# Minibinder variants against molybdopterin synthase catalytic subunit

The target was the molybdopterin synthase catalytic subunit from Sphingomonadales.

Target sequence: MIRARVGCGPWHPADLDRELAAAGGDAGAQASFVGRVRGDDGVEALELLHYEPLTRPAMQDMVERAARRFGVGALLVYHSLGLHTVGQPLVYVGAAATHRRSAIEAVDYCMDHLKAAAWLWKRELRRGRWRWIEPRVEDHADLARWRGKNAPV

Starting binder sequence: SKREELKKRLIKELTGLPKEEFTKKLKEEIAKALAEELGTGELSPKAQKKYDNFFNHAHSQFPPEMTKDDKEELIAFLVRVIKAIVKFLQ

Modelled complex:
């Protein structure tokens, strides 16, 4: 199972961990990451938007590249859309593989791509004002770390 | 960078325009930047239709009465996603 999804509505990381474990069979390692809305510096809310004809193929291409690069048997990405308040889960990335490092690196690779992605965009509410959020210099630098590991960024 | 220079120029030239003129000129300028990235003089009819749909979607995320800040944010967004749109148009 190599799958990326976007969706609205309630979801639970534990359900996705269970789905990943079932798809991983007898894999020796499973790793996952959950991103949540943080309230740093007066952030009140976050809104996640996409454009399906662009975002869906880009996310699927990302997970397929990660699976080939790290040799994972199962990889699941879910990115939540729409309005979120502080503490709500935004993103899940999970991988199941024979070896620990393959699973961990696949998760890290996918997260670095999602944080620098130009095909998923977000805006923050601070003191009653919305502003679109661009990837930071650090996000681009984190993505660039994967260059030269025998794969394109 | 080339994209940062484009963003600064469009903000300076377009945000003071009335909504209809702003929208028209912004759409044209981004289409020119996309064609340049594709190595063509203009977008093909198929690429133009895909771009039109994307532009209308992005524009619809903003209020009907756009402030100067809203116009700046739309410009910044569209310039940021140029390379992703290029891949989508191919």
């Amino acid at each position: 199972m190599i799958r990326a999804r976007v969706g609205c509505g309630p979801w639970h990381p534990a359900d996705l961990d269970r789905e990943l474990a079932a798809a991983g069979g007898d894999a020796g390692a499973q790793a996952s990451f959950v991103g949540r809305v943080r309230g740093d510096d007066g952030v009140e809310a976050l809104e996640l938007l996409h454009y399906e004809p662009l975002t869906r193929p880009a996310m699927q291409d990302m997970v397929e590249r990660a699976a080939r690069r790290f040799g994972v048997g199962a990889l699941l990405v879910y990115h939540s859309l729409g309005l979120h308040t502080v503490g709500q889960p935004l993103v899940y990335v999970g991988a199941a593989a024979t070896h620990r490092r393959s699973a961990i690196e696949a998760v890290d690779y996918c997260m670095d791509h999602l944080k620098a992605a130009a095909w998923l965009w977000k805006r923050e509410l601070r003191r009653g004002r919305w502003r679109w959020i661009e990837p930071r210099v650090e996000d681009h630098a984190d993505l660039a770390r994967w260059r030269g590991k025998n794969a394109p960024v | 960078s080339k994209r940062e220079e484009l963003k600064k120029r469009l903000i300076k030239e377009l945000t003071g325009l009335p909504k209809e003129e702003f929208t028209k000129k912004l759409k044209e300028e981004i289409a020119k930047a996309l064609a340049e990235e594709l190595g063509t003089g203009e977008l093909s009819p198929k690429a133009q239709k895909k771009y039109d749909n994307f532009f209308n979607h992005a524009h619809s995320q903003f209020p009907p009465e756009m402030t100067k800040d809203d116009k700046e944010e739309l410009i910044a967004f569209l310039v940021r996603v140029i390379k992703a749109i290029v891949k989508f148009l191919q």

All structures and outcomes here come from computed predictions of the interface, and no affinity was measured.

## F88->R

In the starting binder, which served as the first reference, F88 on helix 4 rested against target Y51, P53 and L54. The substitution F88->R was expected to reduce affinity and was not kept. Arginine reached target L54 and P57 but left Y51 and P53, while binder K87 came near the like-charged target R65. A charged side chain probably covered this nonpolar patch less well than a ring.

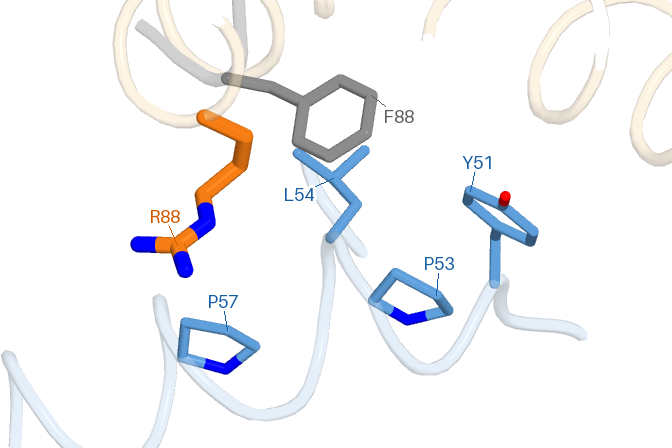
F88->R with target Y51, P53, L54 and P57, showing the old side chain in gray, the new one in orange and target residues in blue. The close-ups each come from a single predicted structure, whose polar contacts are dashed; the text counts only contacts that most of the models share.

## F62->L

F62->L changed a binder loop residue that lay against target W132. Predicted affinity was about the same, so the reference stayed. Leucine also packed against W132, suggesting that this contact did not require an aromatic ring.

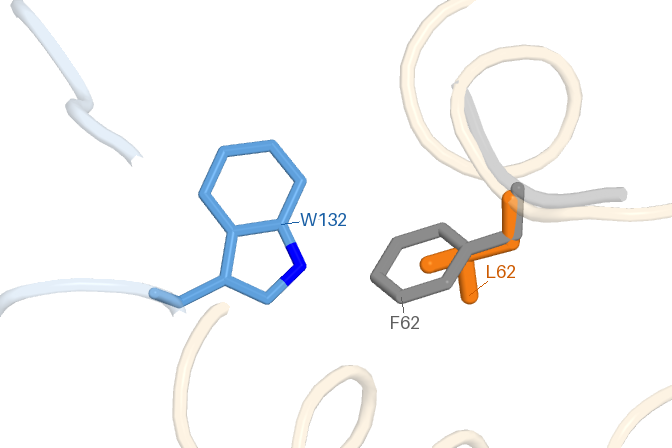
F62->L beside target W132.

## F54->A and F77->R

Binder F54, on helix 3, contacted target Y51 and W121, and binder F77, on helix 4, also met W121. Together, F54->A and F77->R were expected to reduce affinity greatly, and both were dropped. The binder could not be placed reliably on the target. Losing both rings around W121 was a plausible cause, though the two effects could not be separated.

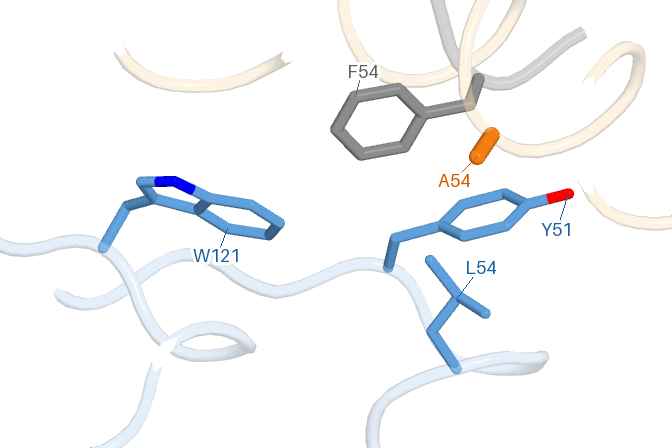
F54->A with target Y51, L54 and W121.

## E73->Q

E73->Q removed the charge from a helix 4 residue that leaned on target W132. This variant was expected to enhance affinity and became the reference. Glutamine packed against target R131 and W132 and hydrogen-bonded to the W132 backbone, although binder F54 lost contact with target W121. An amide can both donate and accept hydrogen bonds, which may have suited this target strand.

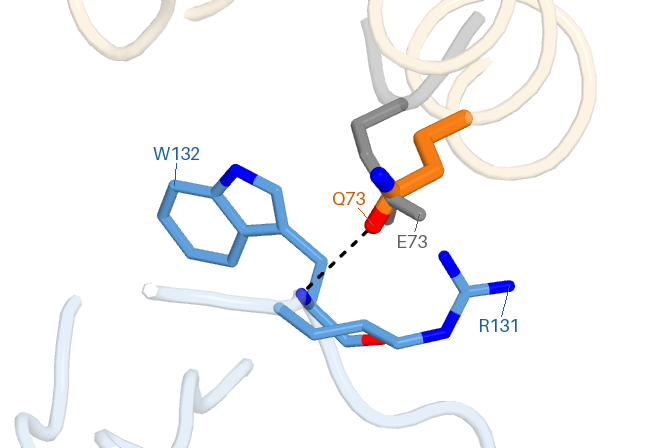
E73->Q next to target R131 and W132.

## F77->L and I85->L

On binder helix 4, F77->L replaced a ring that sat against target W121, and I85->L changed a residue that only grazed target L54. The pair was carried forward, as it was expected to enhance affinity. Each leucine kept its predecessor's contact, and binder K7 gained a salt bridge to target E134. A subtly better fit was possible, but neither substitution could be credited alone.

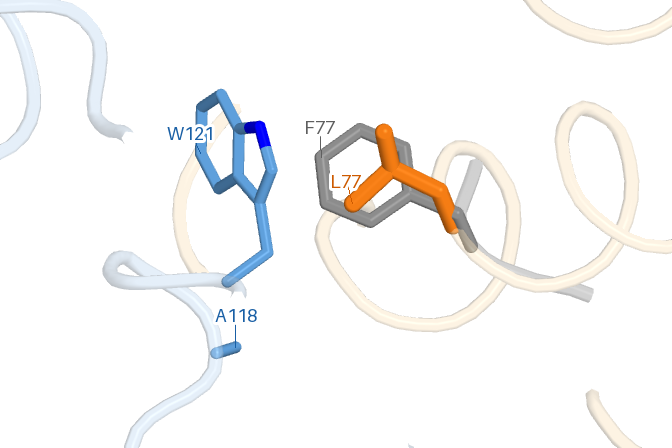
F77->L with target A118 and W121.

## F54->H

In the reference, binder F54 lay against target Y51 and L54. F54->H was expected to reduce affinity sharply, and phenylalanine stayed. Histidine contacted target Y51 and P53 and made a backbone hydrogen bond to Y51, but no longer reached L54. Binder Q61 also lost a hydrogen bond to target W121. The site appeared to favor a larger, less polar ring.

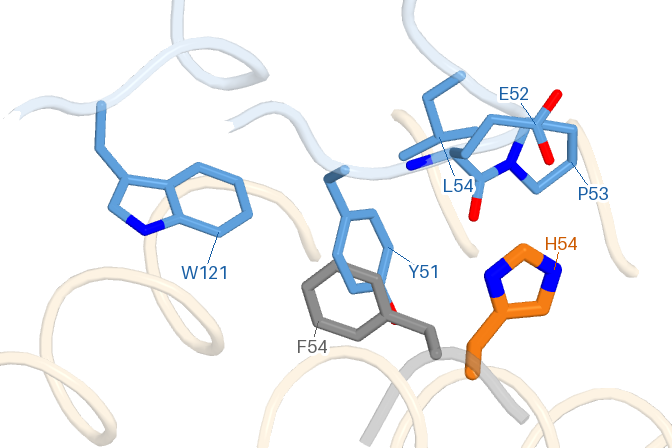
F54->H among target Y51, P53, L54 and W121.

## L74->E

L74->E put a charge at a helix 4 position that had no consistent contact with the target. It was expected to enhance affinity and joined the reference. Glutamate made no lasting contact either. Elsewhere, binder Q61 gained a backbone hydrogen bond to target R123 and binder R80 packed against target E134, while binder K7 and V81 lost their contacts with target E134 and A118, respectively. These mixed shifts did not clearly explain the gain.

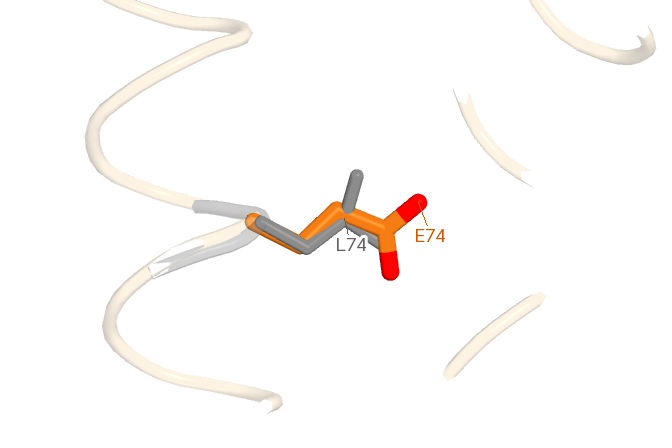
L74->E, with no target residue near enough to be drawn.

## V81->S and V86->P

V81->S and V86->P both fell in helix 4, where binder V81 brushed target L54 and A118 and V86 had no stable partner on the target. The combination, expected to enhance affinity, became the new reference.

Serine lightly touched target A118 and W121, and proline stayed out of contact. Binder F54, H57 and A58 all gained packing against target W121, while binder Q61 lost its contacts there. The smaller serine may have let helix 3 settle onto the tryptophan, or proline, which tends to distort helices, may have adjusted the fit. Neither was tested alone.

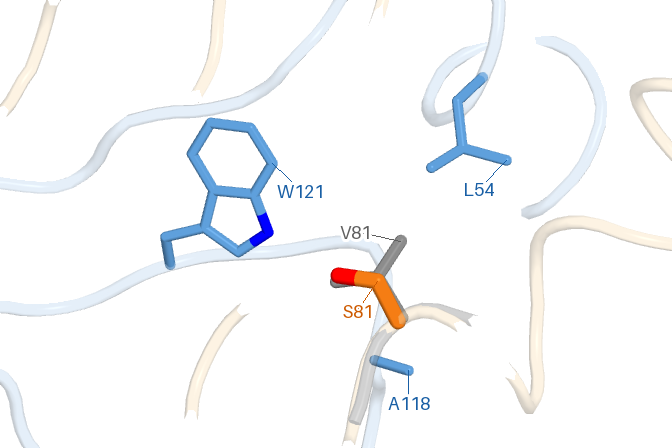
V81->S with target L54, A118 and W121.

## Q73->M and F88->R

This variant combined Q73->M with F88->R. Binder Q73 had contacted target R131 and W132, including the backbone hydrogen bond, and F88 had covered target Y51, P53 and L54. A large reduction in affinity was expected, so the reference stood.

Methionine retained only the packing against W132. Arginine formed a salt bridge with target D61 but again left Y51 and P53. The salt bridges from binder D69 to target R131 and from binder R80 to target E134 disappeared. Since F88->R had been unfavorable alone, it probably accounted for part of the loss.

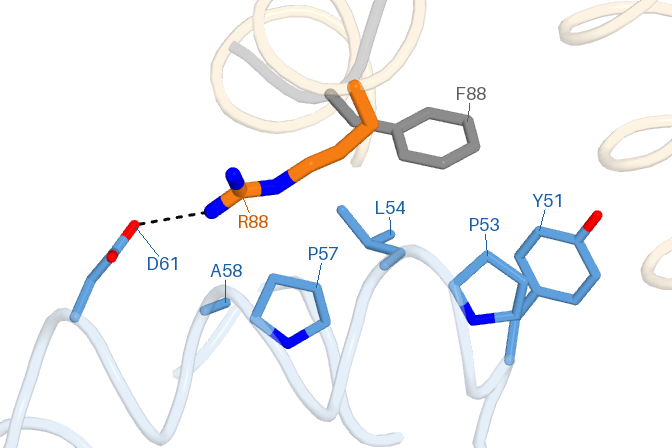
F88->R with target Y51, P53, L54, P57 and D61.

## F62->V and Q73->E

F62->V and Q73->E altered two binder residues that met target W132, with Q73 also touching target R131. They were expected to reduce affinity substantially and were discarded. Valine made no steady contact, whereas glutamate kept the backbone hydrogen bond and added a salt bridge to R131. Binder H57 and A58 came away from target W121. Valine, unlike leucine, may have been too short to reach W132, but glutamate at 73 had also been less favorable than glutamine earlier, so both could have contributed.

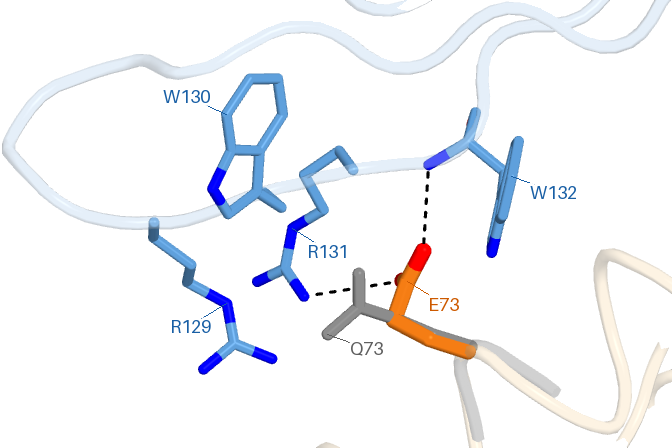
Q73->E near target R131 and W132, with the old binder laid onto the new pose.

## F54->V and A58->F

F54->V and A58->F moved an aromatic ring one turn along helix 3. Binder F54 had spanned target Y51, L54 and W121, and A58 had touched W121. The expected effect was a steep reduction in affinity, and neither was kept. Valine reached only Y51, the new phenylalanine met W121, and binder F88 lost its contact with Y51. A ring at 58 apparently could not stand in for one at 54.

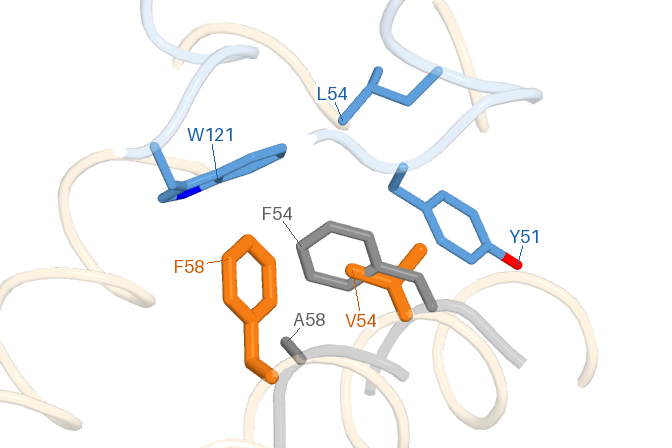
F54->V and A58->F with target Y51, L54 and W121.

## F54->E and H57->M

F54->E replaced the same ring, while H57->M changed a helix 3 neighbor that hydrogen-bonded to the backbone of target H50 and lay against Y51 and W121. This pair was expected to reduce affinity greatly, leaving the reference unchanged. No dependable model of the complex emerged. Placing a charge in a nonpolar site and removing a hydrogen-bonding side chain were both plausible costs.

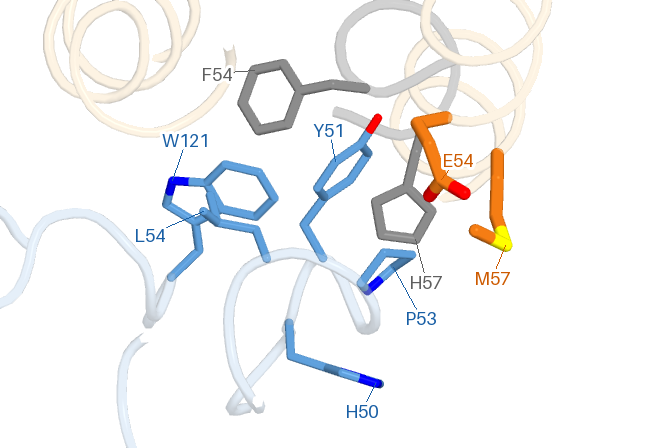
F54->E and H57->M with target H50, Y51, L54 and W121.

## A58->L and S81->N

A58->L and S81->N enlarged two small binder residues, the first resting on target W121 and the second skimming target A118 and W121. The variant was expected to reduce affinity and was set aside. Leucine still met W121, and asparagine packed against A118 and hydrogen-bonded to its backbone, but binder H57 lost contact with W121. The added bulk may have disturbed the close fit around the tryptophan.

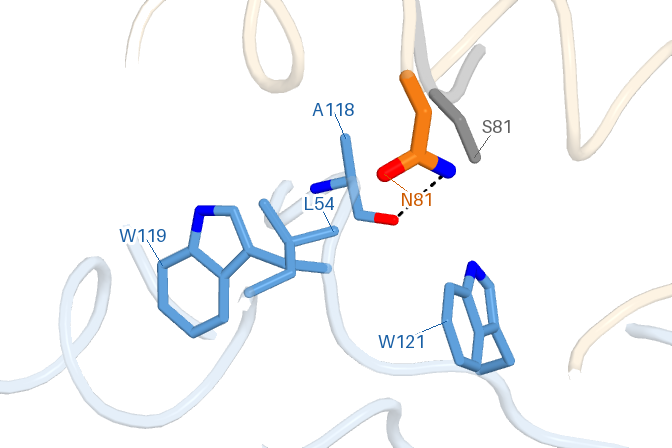
S81->N with target L54, A118, W119 and W121.

## F88->V

F88->V shortened the binder side chain that covered target Y51, P53 and L54. Reduced affinity was expected, so phenylalanine was retained. Valine kept P53 and L54 but missed Y51, and binder F54 lost contact with target L54. Taken with the arginine variants, this suggested that the position needed both nonpolar character and enough reach to meet Y51.

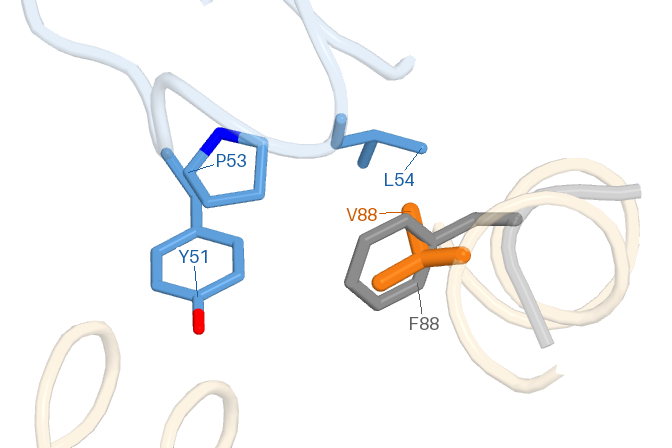
F88->V with target Y51, P53 and L54.

## N53->L

N53->L changed a helix 3 residue that made only glancing contact with target Y51. Affinity was expected to remain essentially unchanged, and the substitution was not adopted. Leucine touched Y51 just as lightly, probably too little for its nonpolar surface to matter.

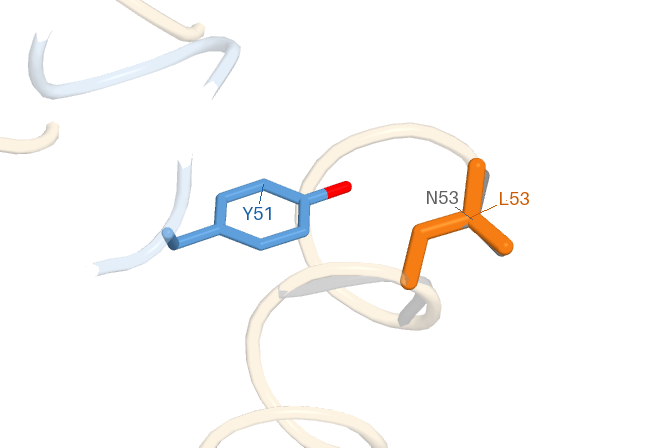
N53->L beside target Y51.

## The final design and what the predictions favored

The best design carried E73->Q, L74->E, F77->L, V81->S, I85->L and V86->P, which together were expected to enhance affinity greatly over the start. Its interface was predicted with confidence.

Final binder sequence: SKREELKKRLIKELTGLPKEEFTKKLKEEIAKALAEELGTGELSPKAQKKYDNFFNHAHSQFPPEMTKDDKEQEIALLVRSIKALPKFLQ

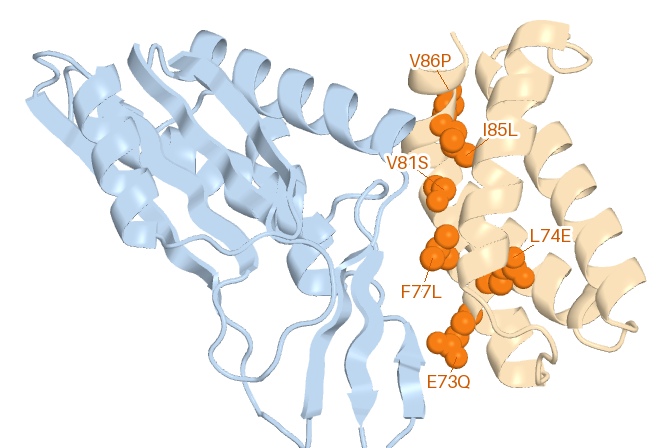
The final complex, with the target in pale blue, the binder in pale orange and side chains that differ from the start as orange spheres.

The predictions favored phenylalanine at binder positions 54 and 88, covering target Y51, P53, L54 and W121. Binder H57 added packing and a hydrogen bond to the target H50 backbone. Around target W121, the preferred combination was leucine at 77 with small residues at 58 and 81.

Target W132 was best served by a large nonpolar residue at binder position 62, either phenylalanine or leucine, and by glutamine at 73, with binder Q61 and L77 packing alongside. Binder D69, R80 and K87 formed salt bridges with target R131, E134 and D61, respectively, though those positions were never varied.

The predictions disfavored every variant with a smaller or more polar residue at 54, as well as arginine or valine at 88. Paired substitutions also argued, less directly, against shortening 62, replacing glutamine at 73 or adding bulk at 58 and 81. New salt bridges and hydrogen bonds did not rescue variants that gave up packing against the target's aromatic and nonpolar residues.